# Nanobody variants against a DUF2695 domain-containing protein

The target was a DUF2695 domain-containing protein from *Ktedonobacter*.

Target sequence: MLDQRQFDALSTWLQEPQQCHARPSKKGWRYRCNHTFEHTAIWLRRQGLNVESHLEQLRALGITCDCGILSTLIDWPTP

Starting nanobody, numbered sequentially: QVQLQESGGGLVQAGGSLRLSCAASGNPSSLYLMGWYRQAPGKEREFVAAISKYGETDYADSVKGRFTISRDNAKNTVYLQMNSLKPEDTAVYYCASGNPRYWGQGTQVTVSS

This is the structural model for those sequences.
């Protein structure tokens, strides 16, 4: 399972225009999403992490796509 | 874990100016989008201004021309220069990152007529 520092790094990277392009909305932030883990999978691979194992853990938390990582409030494990 | 701390709020006469600051700590150097929201008593929280790490800005229509957001990436600090303040600007101002988990505690801005 990713720890809080890894989730923060992934979340920040996903906000970039090439990924989910975070933009302000009336009450919070909005993101572009293709309803896949396209970018998360790339990031996991670049970290040298097992991609499918980590995606399964995210799905177990109810997260099914890149923007779900940005929008879902969860208690991530501490290191 | 990112922590956001606002400062610079206070009481000011209509037509006056204030400068808010938001210092980010923890792992702030990678934050893409930072900004300000505000909430007046009995109203919903509303967007004020945002700035990307590349300097791209966005403003609510109600503050355009009066407020200026800026960012010092070396200090991990975002600023909101508020000029020509009106009583309608009275609110608690919150610093926020583009990650919805990171919001500041808020700083009160009160504009008297």
């Amino acid at each position: 399972m990713l720890d809080q520092r890894q989730f923060d790094a992934l979340s920040t990277w996903l906000q970039e225009p090439q990924q989910c392009h975070a933009r302000p909305s009336k009450k919070g932030w909005r993101y572009r999403c293709n309803h896949t883990f396209e970018h998360t999978a790339i990031w996991l691979r670049r970290q040298g992490l097992n991609v499918e194992s980590h995606l399964e853990q995210l799905r177990a938390l109810g997260i099914t796509c890149d923007c779900g990582i940005l929008s879902t409030l969860i208690d991530w494990p501490t290191p | 874990q990112v922590q956001l701390q606002e400062s610079g709020g206070g009481l000011v006469q209509a037509g006056g100016s204030l400068r808010l600051s938001c210092a980010a700590s923890g792992n702030p150097s990678s934050l893409y989008l930072m900004g300000w929201y505000r909430q007046a008593p009995g109203k919903e929280r509303e967007f004020v201004a945002a700035i990307s790490k590349y300097g791209e800005t966005d403003y609510a229509d109600s503050v355009k021309g009066r407020f200026t957001i800026s960012r010092d990436n070396a200090k991990n600090t975002v600023y909101l220069q508020m000029n020509s303040l009106k009583p309608e600007d009275t609110a608690v101002y919150y610093c926020a990152s583009g990650n919805p988990r990171y919001w500041g505690q808020g700083t009160q801005v009160t504009v008297s007529s």

All structures were computed models, and all binding outcomes were predicted rather than measured.

## Glycine 98 to tyrosine, arginine 101 to leucine

When glycine 98 to tyrosine and arginine 101 to leucine were applied in CDR3, predicted binding stayed about the same, leaving the starting design as the incumbent. Position 98 traded a backbone hydrogen bond to target Tyr31 for packing against Trp76. Leu101 met target Pro77 but lost arginine's salt bridge to Asp8 and hydrogen bonds to Ser11 and the Ile69 backbone. New packing may have offset the polar losses.

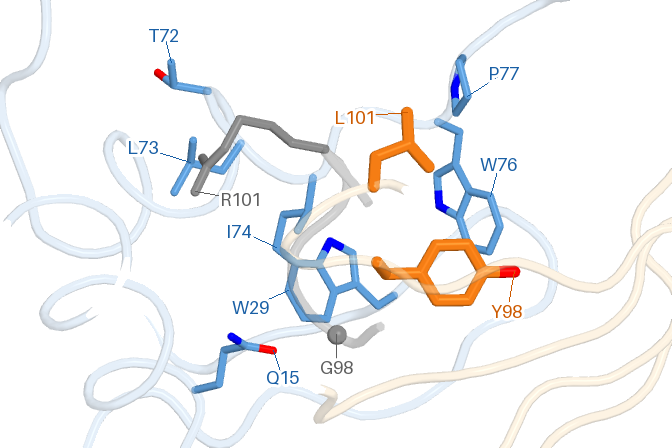
Glycine 98 to tyrosine and arginine 101 to leucine (old side chains gray, new orange), with target Trp29, Trp76 and Pro77 in blue. Here and below, any dashes link polar atoms that lie close in one sampled model; the text counts only contacts that most of the models share.

## Glycine 98 to valine, tyrosine 102 to glutamate

The variant with glycine 98 to valine and tyrosine 102 to glutamate behaved much like the incumbent in the model. In a shifted pose, Val98 replaced the backbone hydrogen bond with packing against target Gln15, Trp29 and Tyr31. CDR3 residue Tyr102 had hydrogen-bonded to target Asp8, whereas Glu102 only grazed Leu73.

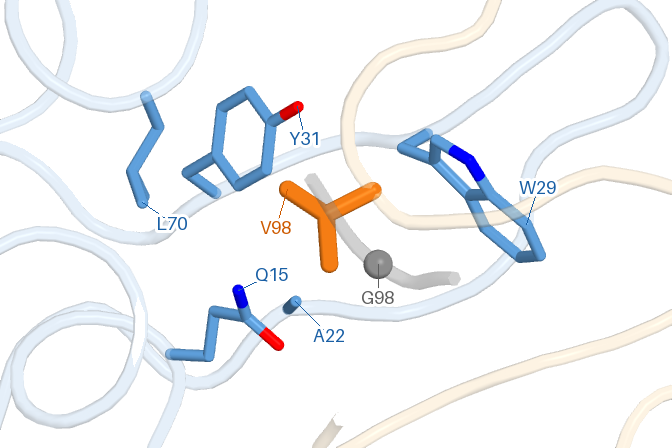
Glycine 98 to valine, with target Gln15, Trp29 and Tyr31.

## Tyrosine 32 to glutamate

Tyrosine 32 to glutamate, in CDR1, was judged neutral for predicted binding. The ring had rested against target Gln15, Glu16, Pro17 and Ala22. Glutamate met target Thr12 and Gln15 but sat near the like charge of Glu16, a cost that added packing elsewhere may have balanced.

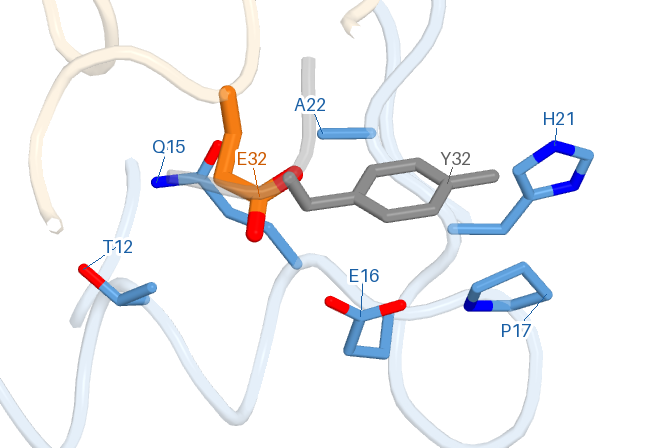
Tyrosine 32 to glutamate, with target Thr12, Gln15 and Glu16.

## Lysine 53 to glycine, glycine 98 to leucine

With lysine 53 to glycine and glycine 98 to leucine, binding was expected to weaken. Lys53, in CDR2, had formed a salt bridge with target Glu16, and the binder's Gly98 had bonded to target Tyr31. The variant could not be placed reliably; lost charge pairing or added bulk could have been responsible.

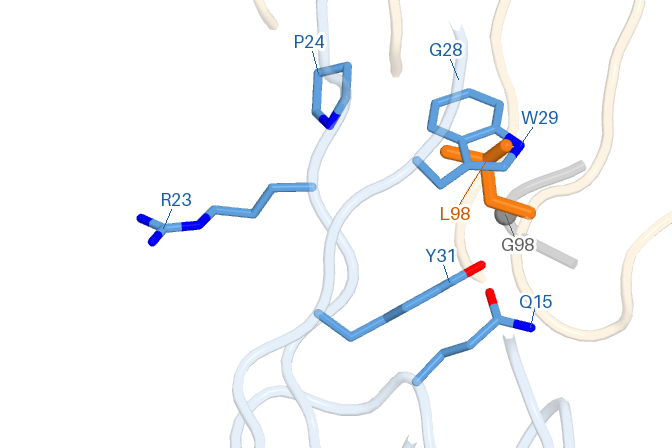
Glycine 98 to leucine, superimposed on the incumbent's pose, with target Trp29 and Tyr31.

## Tyrosine 102 to lysine

The tyrosine 102 to lysine variant was modelled as roughly equivalent to the incumbent. The binder moved, and lysine found no stable partner despite its charge being complementary to target Asp8. Tyrosine's contact with Asp8 therefore appeared dispensable.

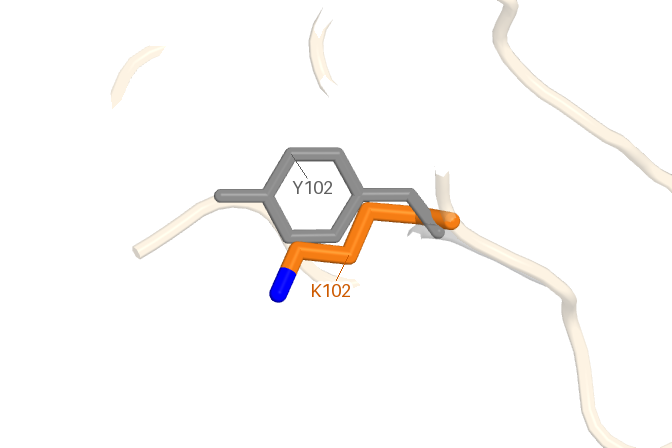
Tyrosine 102 to lysine, with the old binder superimposed on the new pose and no target residue near enough to draw.

## Leucine 33 to proline, proline 100 to isoleucine

Leucine 33 to proline with proline 100 to isoleucine counted as a large loss for predicted binding. Leu33, in CDR1, had nestled against target Ala22, Arg23 and Trp29, and Pro100, in CDR3, against target Leu70. No dependable pose emerged. Adding or removing proline could have reshaped either loop.

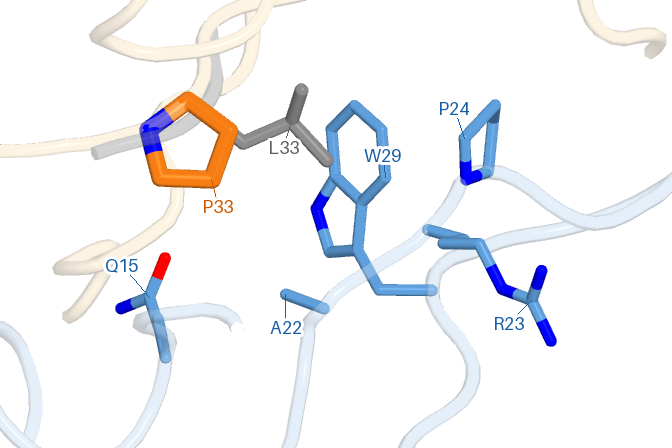
Leucine 33 to proline, superimposed on the incumbent's pose, with target Ala22, Arg23 and Trp29.

## Leucine 33 to threonine, tyrosine 54 to leucine

When leucine 33 to threonine and tyrosine 54 to leucine were applied, predicted binding weakened. The new contacts were uncertain. Threonine offered less nonpolar surface for target Trp29, and leucine could not reproduce the hydrogen bond from CDR2 residue Tyr54 to target Glu16. Either might have mattered.

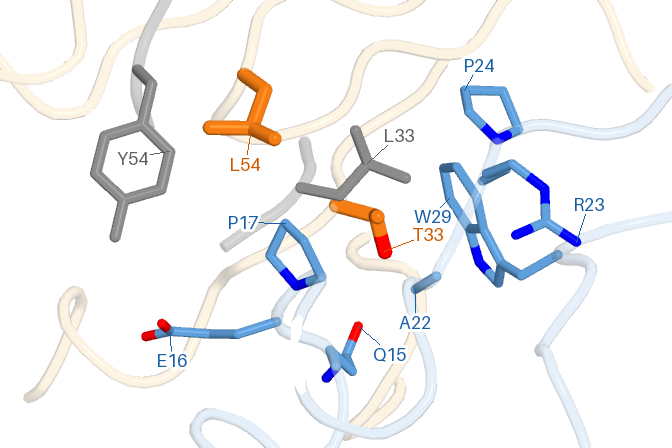
Leucine 33 to threonine and tyrosine 54 to leucine, with target Glu16, Ala22 and Trp29.

## Leucine 33 to phenylalanine, aspartate 58 to asparagine

The variant with leucine 33 to phenylalanine and aspartate 58 to asparagine behaved as a severely compromised binder in the model. Asp58, in CDR2, had lain against target Pro24. The ring may have fitted poorly in leucine's place, but without a trustworthy pose the cause remained open.

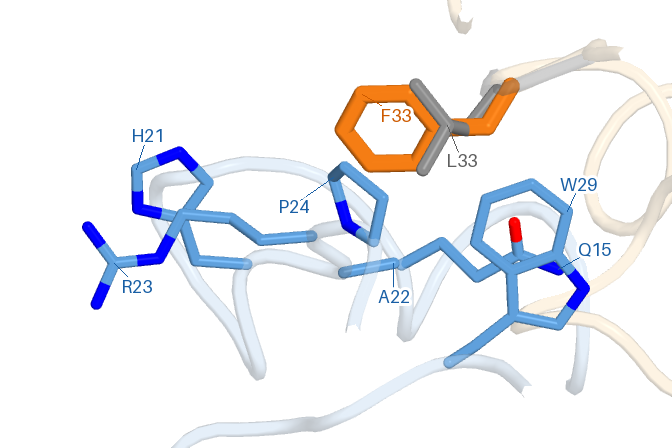
Leucine 33 to phenylalanine, superimposed on the incumbent's pose, with target Ala22, Pro24 and Trp29.

## Leucine 33 to tryptophan

Leucine 33 to tryptophan amounted to a loss for predicted binding. Leucine's fit against target Ala22, Arg23 and Trp29 gave way to an uncertain arrangement. This change isolated position 33 and suggested that a bulky aromatic ring suited it poorly.

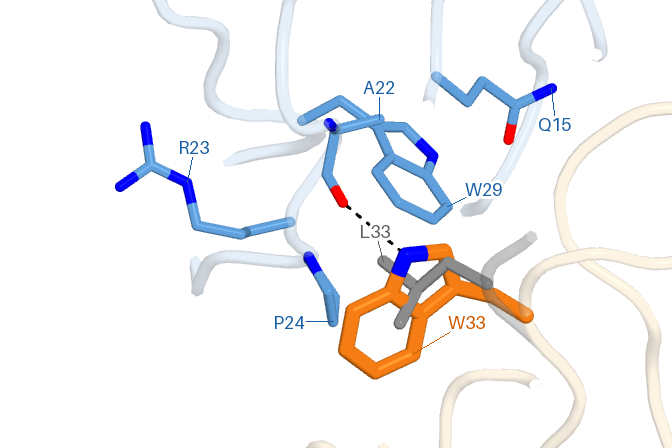
Leucine 33 to tryptophan, with target Ala22, Arg23 and Trp29.

## Serine 97 to asparagine

With serine 97 to asparagine, in CDR3, binding was expected to persist about unchanged. Both residues hydrogen-bonded to target Trp29 through their backbone, which probably explained the tolerance.

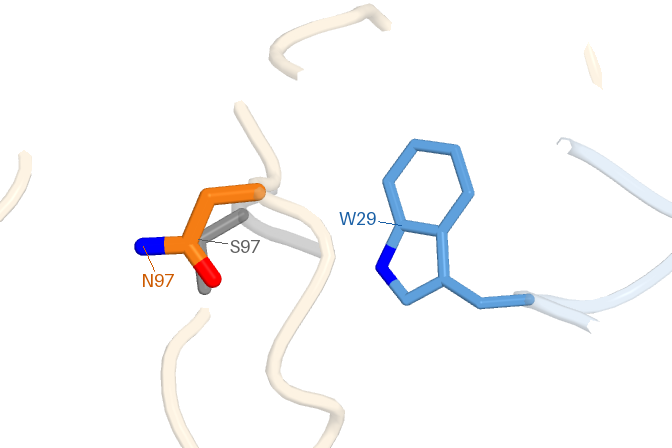
Serine 97 to asparagine, with target Trp29.

## Alanine 50 to leucine, arginine 101 to proline

The variant with alanine 50 to leucine and arginine 101 to proline was modelled as about equal to the incumbent, still the starting design. In CDR2, Leu50 kept contact with target Pro24 but not Trp29, while Pro101 retained none of arginine's interactions. The binder shifted, bringing its Asn27 to target Asp8 and its Ser29 to target Ser11, which may have compensated.

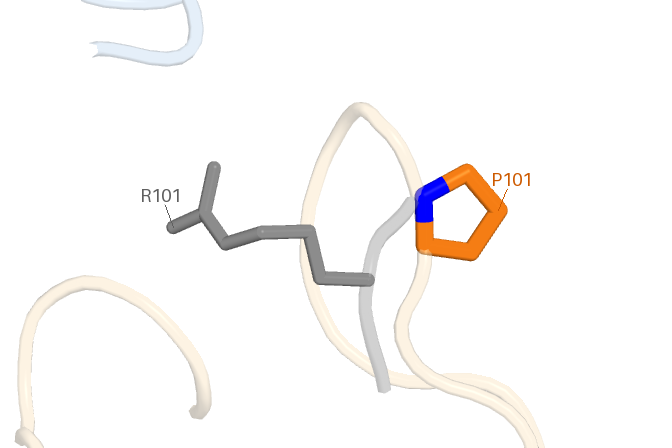
Arginine 101 to proline, with the old binder superimposed on the new pose and no target residue near enough to draw.

## Asparagine 99 to glycine

Asparagine 99 to glycine counted as a gain for predicted binding, and this variant became the incumbent. This CDR3 position only skimmed the target before and after. The pose shifted, however, and the binder's Asn27 and Ser29 gained hydrogen bonds to target Asp8 and Gln15, respectively. Glycine's backbone freedom may have allowed this reseating.

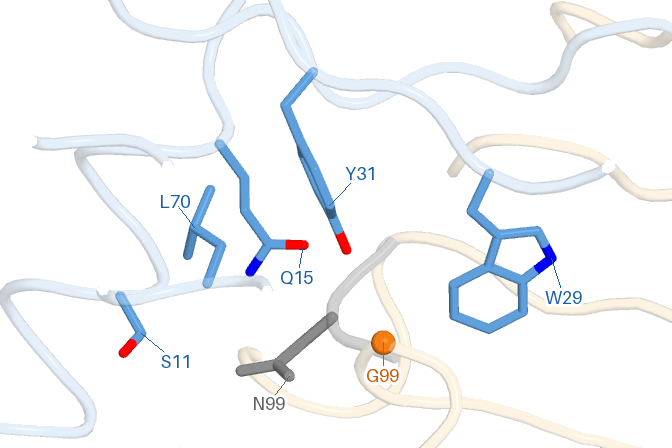
Asparagine 99 to glycine, with target Ser11, Gln15, Trp29 and Tyr31.

## Leucine 33 to aspartate, aspartate 58 to alanine

When leucine 33 to aspartate and aspartate 58 to alanine were applied, predicted binding strengthened, and both were carried forward. Asp33 stayed against target Trp29 while exchanging Ala22 and Arg23 for Gln15. Ala58 retained target Pro24 and Ser25 but lost the packing and hydrogen bond to Lys26. In the new pose, the binder's Ser52 reached target Trp29 and its Pro100 met target Ser71 and Leu73, although its Asn27 left Asp8. The added packing may have outweighed the losses, but neither change could be credited alone.

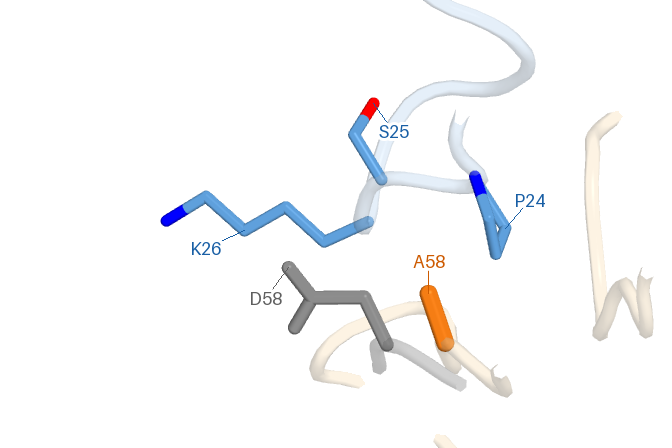
Aspartate 58 to alanine, with target Pro24, Ser25 and Lys26.

## Tyrosine 54 to threonine, tyrosine 102 to arginine

The variant with tyrosine 54 to threonine and tyrosine 102 to arginine behaved as a far weaker binder in the model. Thr54 lost tyrosine's hydrogen bond to target Glu16 and its packing against Glu16 and Pro17, and the binder's Tyr32 withdrew from target Gln15 and Glu16. Arg102 replaced hydrogen bonds to target Gln4 and Asp8 with a salt bridge to Asp8. The losses around Glu16 offered a plausible, though not isolated, explanation.

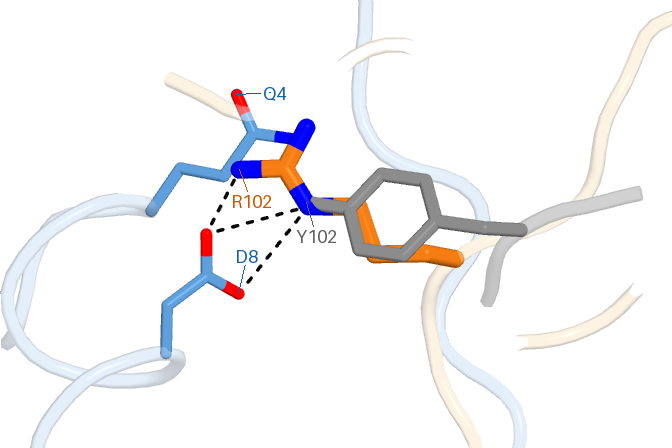
Tyrosine 102 to arginine, with target Gln4 and Asp8.

## Threonine 57 to tyrosine, tyrosine 102 to phenylalanine

Threonine 57 to tyrosine with tyrosine 102 to phenylalanine was judged a gain for predicted binding and gave the new incumbent. Position 57, in CDR2, only brushed target Pro24 with either side chain. Phe102, lacking a hydroxyl, gave up the hydrogen bonds to target Gln4 and Asp8. The binder's Glu56 gained a hydrogen bond to target His21, while its Tyr32 lost one to Gln15. These contacts did not clearly explain the improvement.

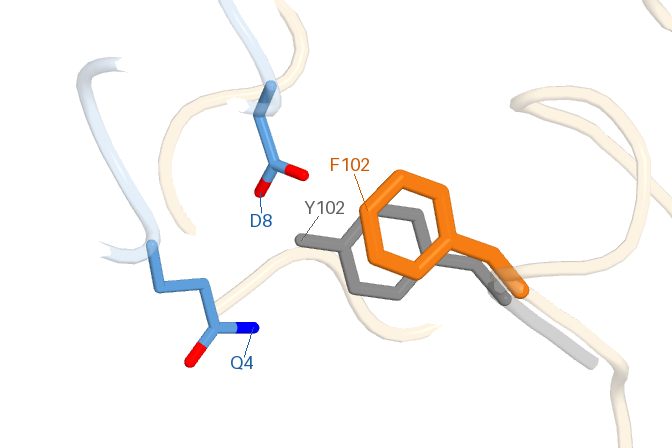
Tyrosine 102 to phenylalanine, with target Gln4 and Asp8.

## Isoleucine 51 to tyrosine, tyrosine 57 to valine

With isoleucine 51 to tyrosine and tyrosine 57 to valine, binding was expected to weaken sharply. Both CDR2 positions remained marginal to the interface, near target Trp29 and Pro24, respectively. However, the binder's Tyr32 and Tyr54 both lost packing against target Glu16, suggesting an indirect effect through loop shape.

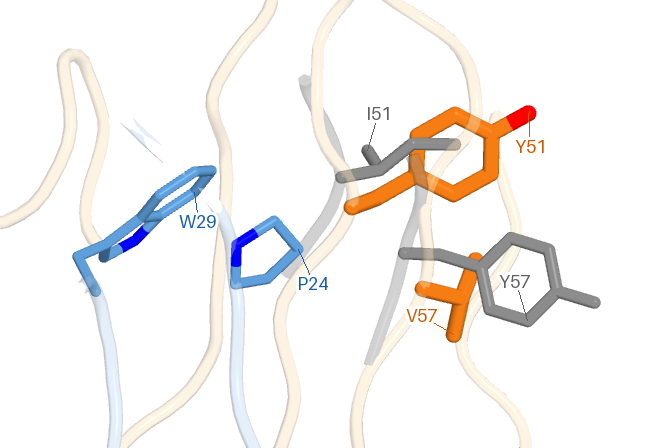
Isoleucine 51 to tyrosine and tyrosine 57 to valine, with target Pro24 and Trp29.

## Aspartate 33 to methionine

Aspartate 33 to methionine amounted to a large loss for predicted binding. Methionine lay against target Ala22, Arg23, Pro24 and Trp29, whereas aspartate had met Gln15 and Trp29. The pose moved, and the binder's Ser52, Pro100 and Arg101 lost packing against target Trp29, Ser71 and Asp8, respectively. Despite new CDR1 hydrogen bonds, methionine may have undone a seating that aspartate favored.

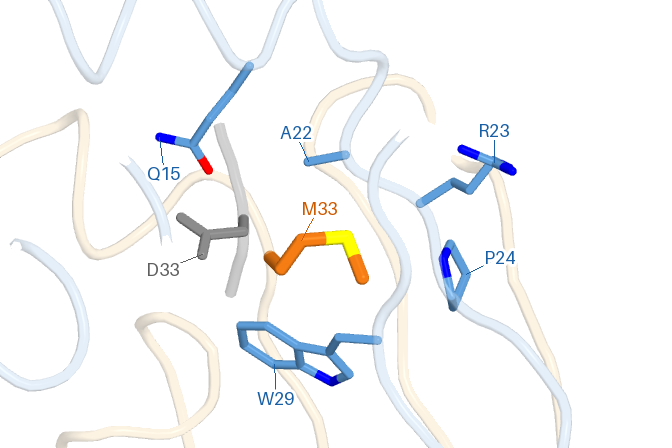
Aspartate 33 to methionine, with target Gln15, Ala22, Arg23, Pro24 and Trp29.

## Final design and target preferences

The best design combined leucine 33 to aspartate, threonine 57 to tyrosine, aspartate 58 to alanine, asparagine 99 to glycine and tyrosine 102 to phenylalanine. It was predicted to bind far better than the start, with a confidently modelled interface.

Final sequence: QVQLQESGGGLVQAGGSLRLSCAASGNPSSLYDMGWYRQAPGKEREFVAAISKYGEYAYADSVKGRFTISRDNAKNTVYLQMNSLKPEDTAVYYCASGGPRFWGQGTQVTVSS

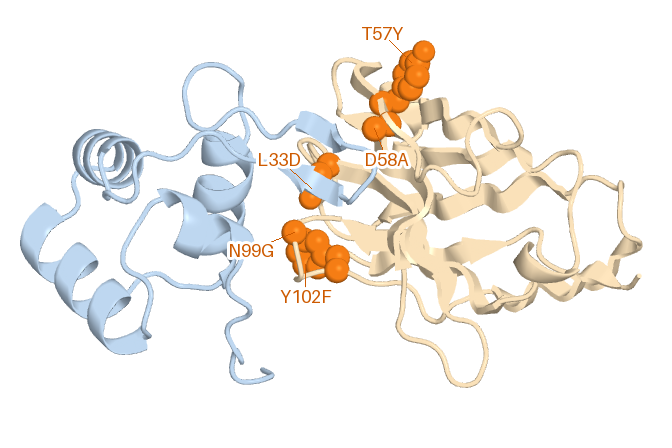
The final complex, with the target pale blue, the binder pale orange and the changed side chains as orange spheres.

The predictions favored a binder that engaged target Glu16 with a positive charge at position 53 and a hydrogen-bonding aromatic at 54, assisted by Tyr32. Compact binder side chains (Asp33, Ala50 and Ser52) surrounded target Trp29, and Ala58 lay against target Pro24. Framework residues Phe47 and Asp61 met target Lys26 through packing and a salt bridge. In CDR3, glycine was favored at 99, while Arg101 paired with target Asp8 but had been replaceable in the starting design. Aromatic rings at 57 and 102 were favored together, for unclear reasons.

The predictions disfavored tryptophan or methionine at 33, where only aspartate, paired with Ala58, accompanied a gain. Variants that replaced the binder's Ile51, Lys53, Tyr54 or Pro100 also fared worse, although each carried a second change.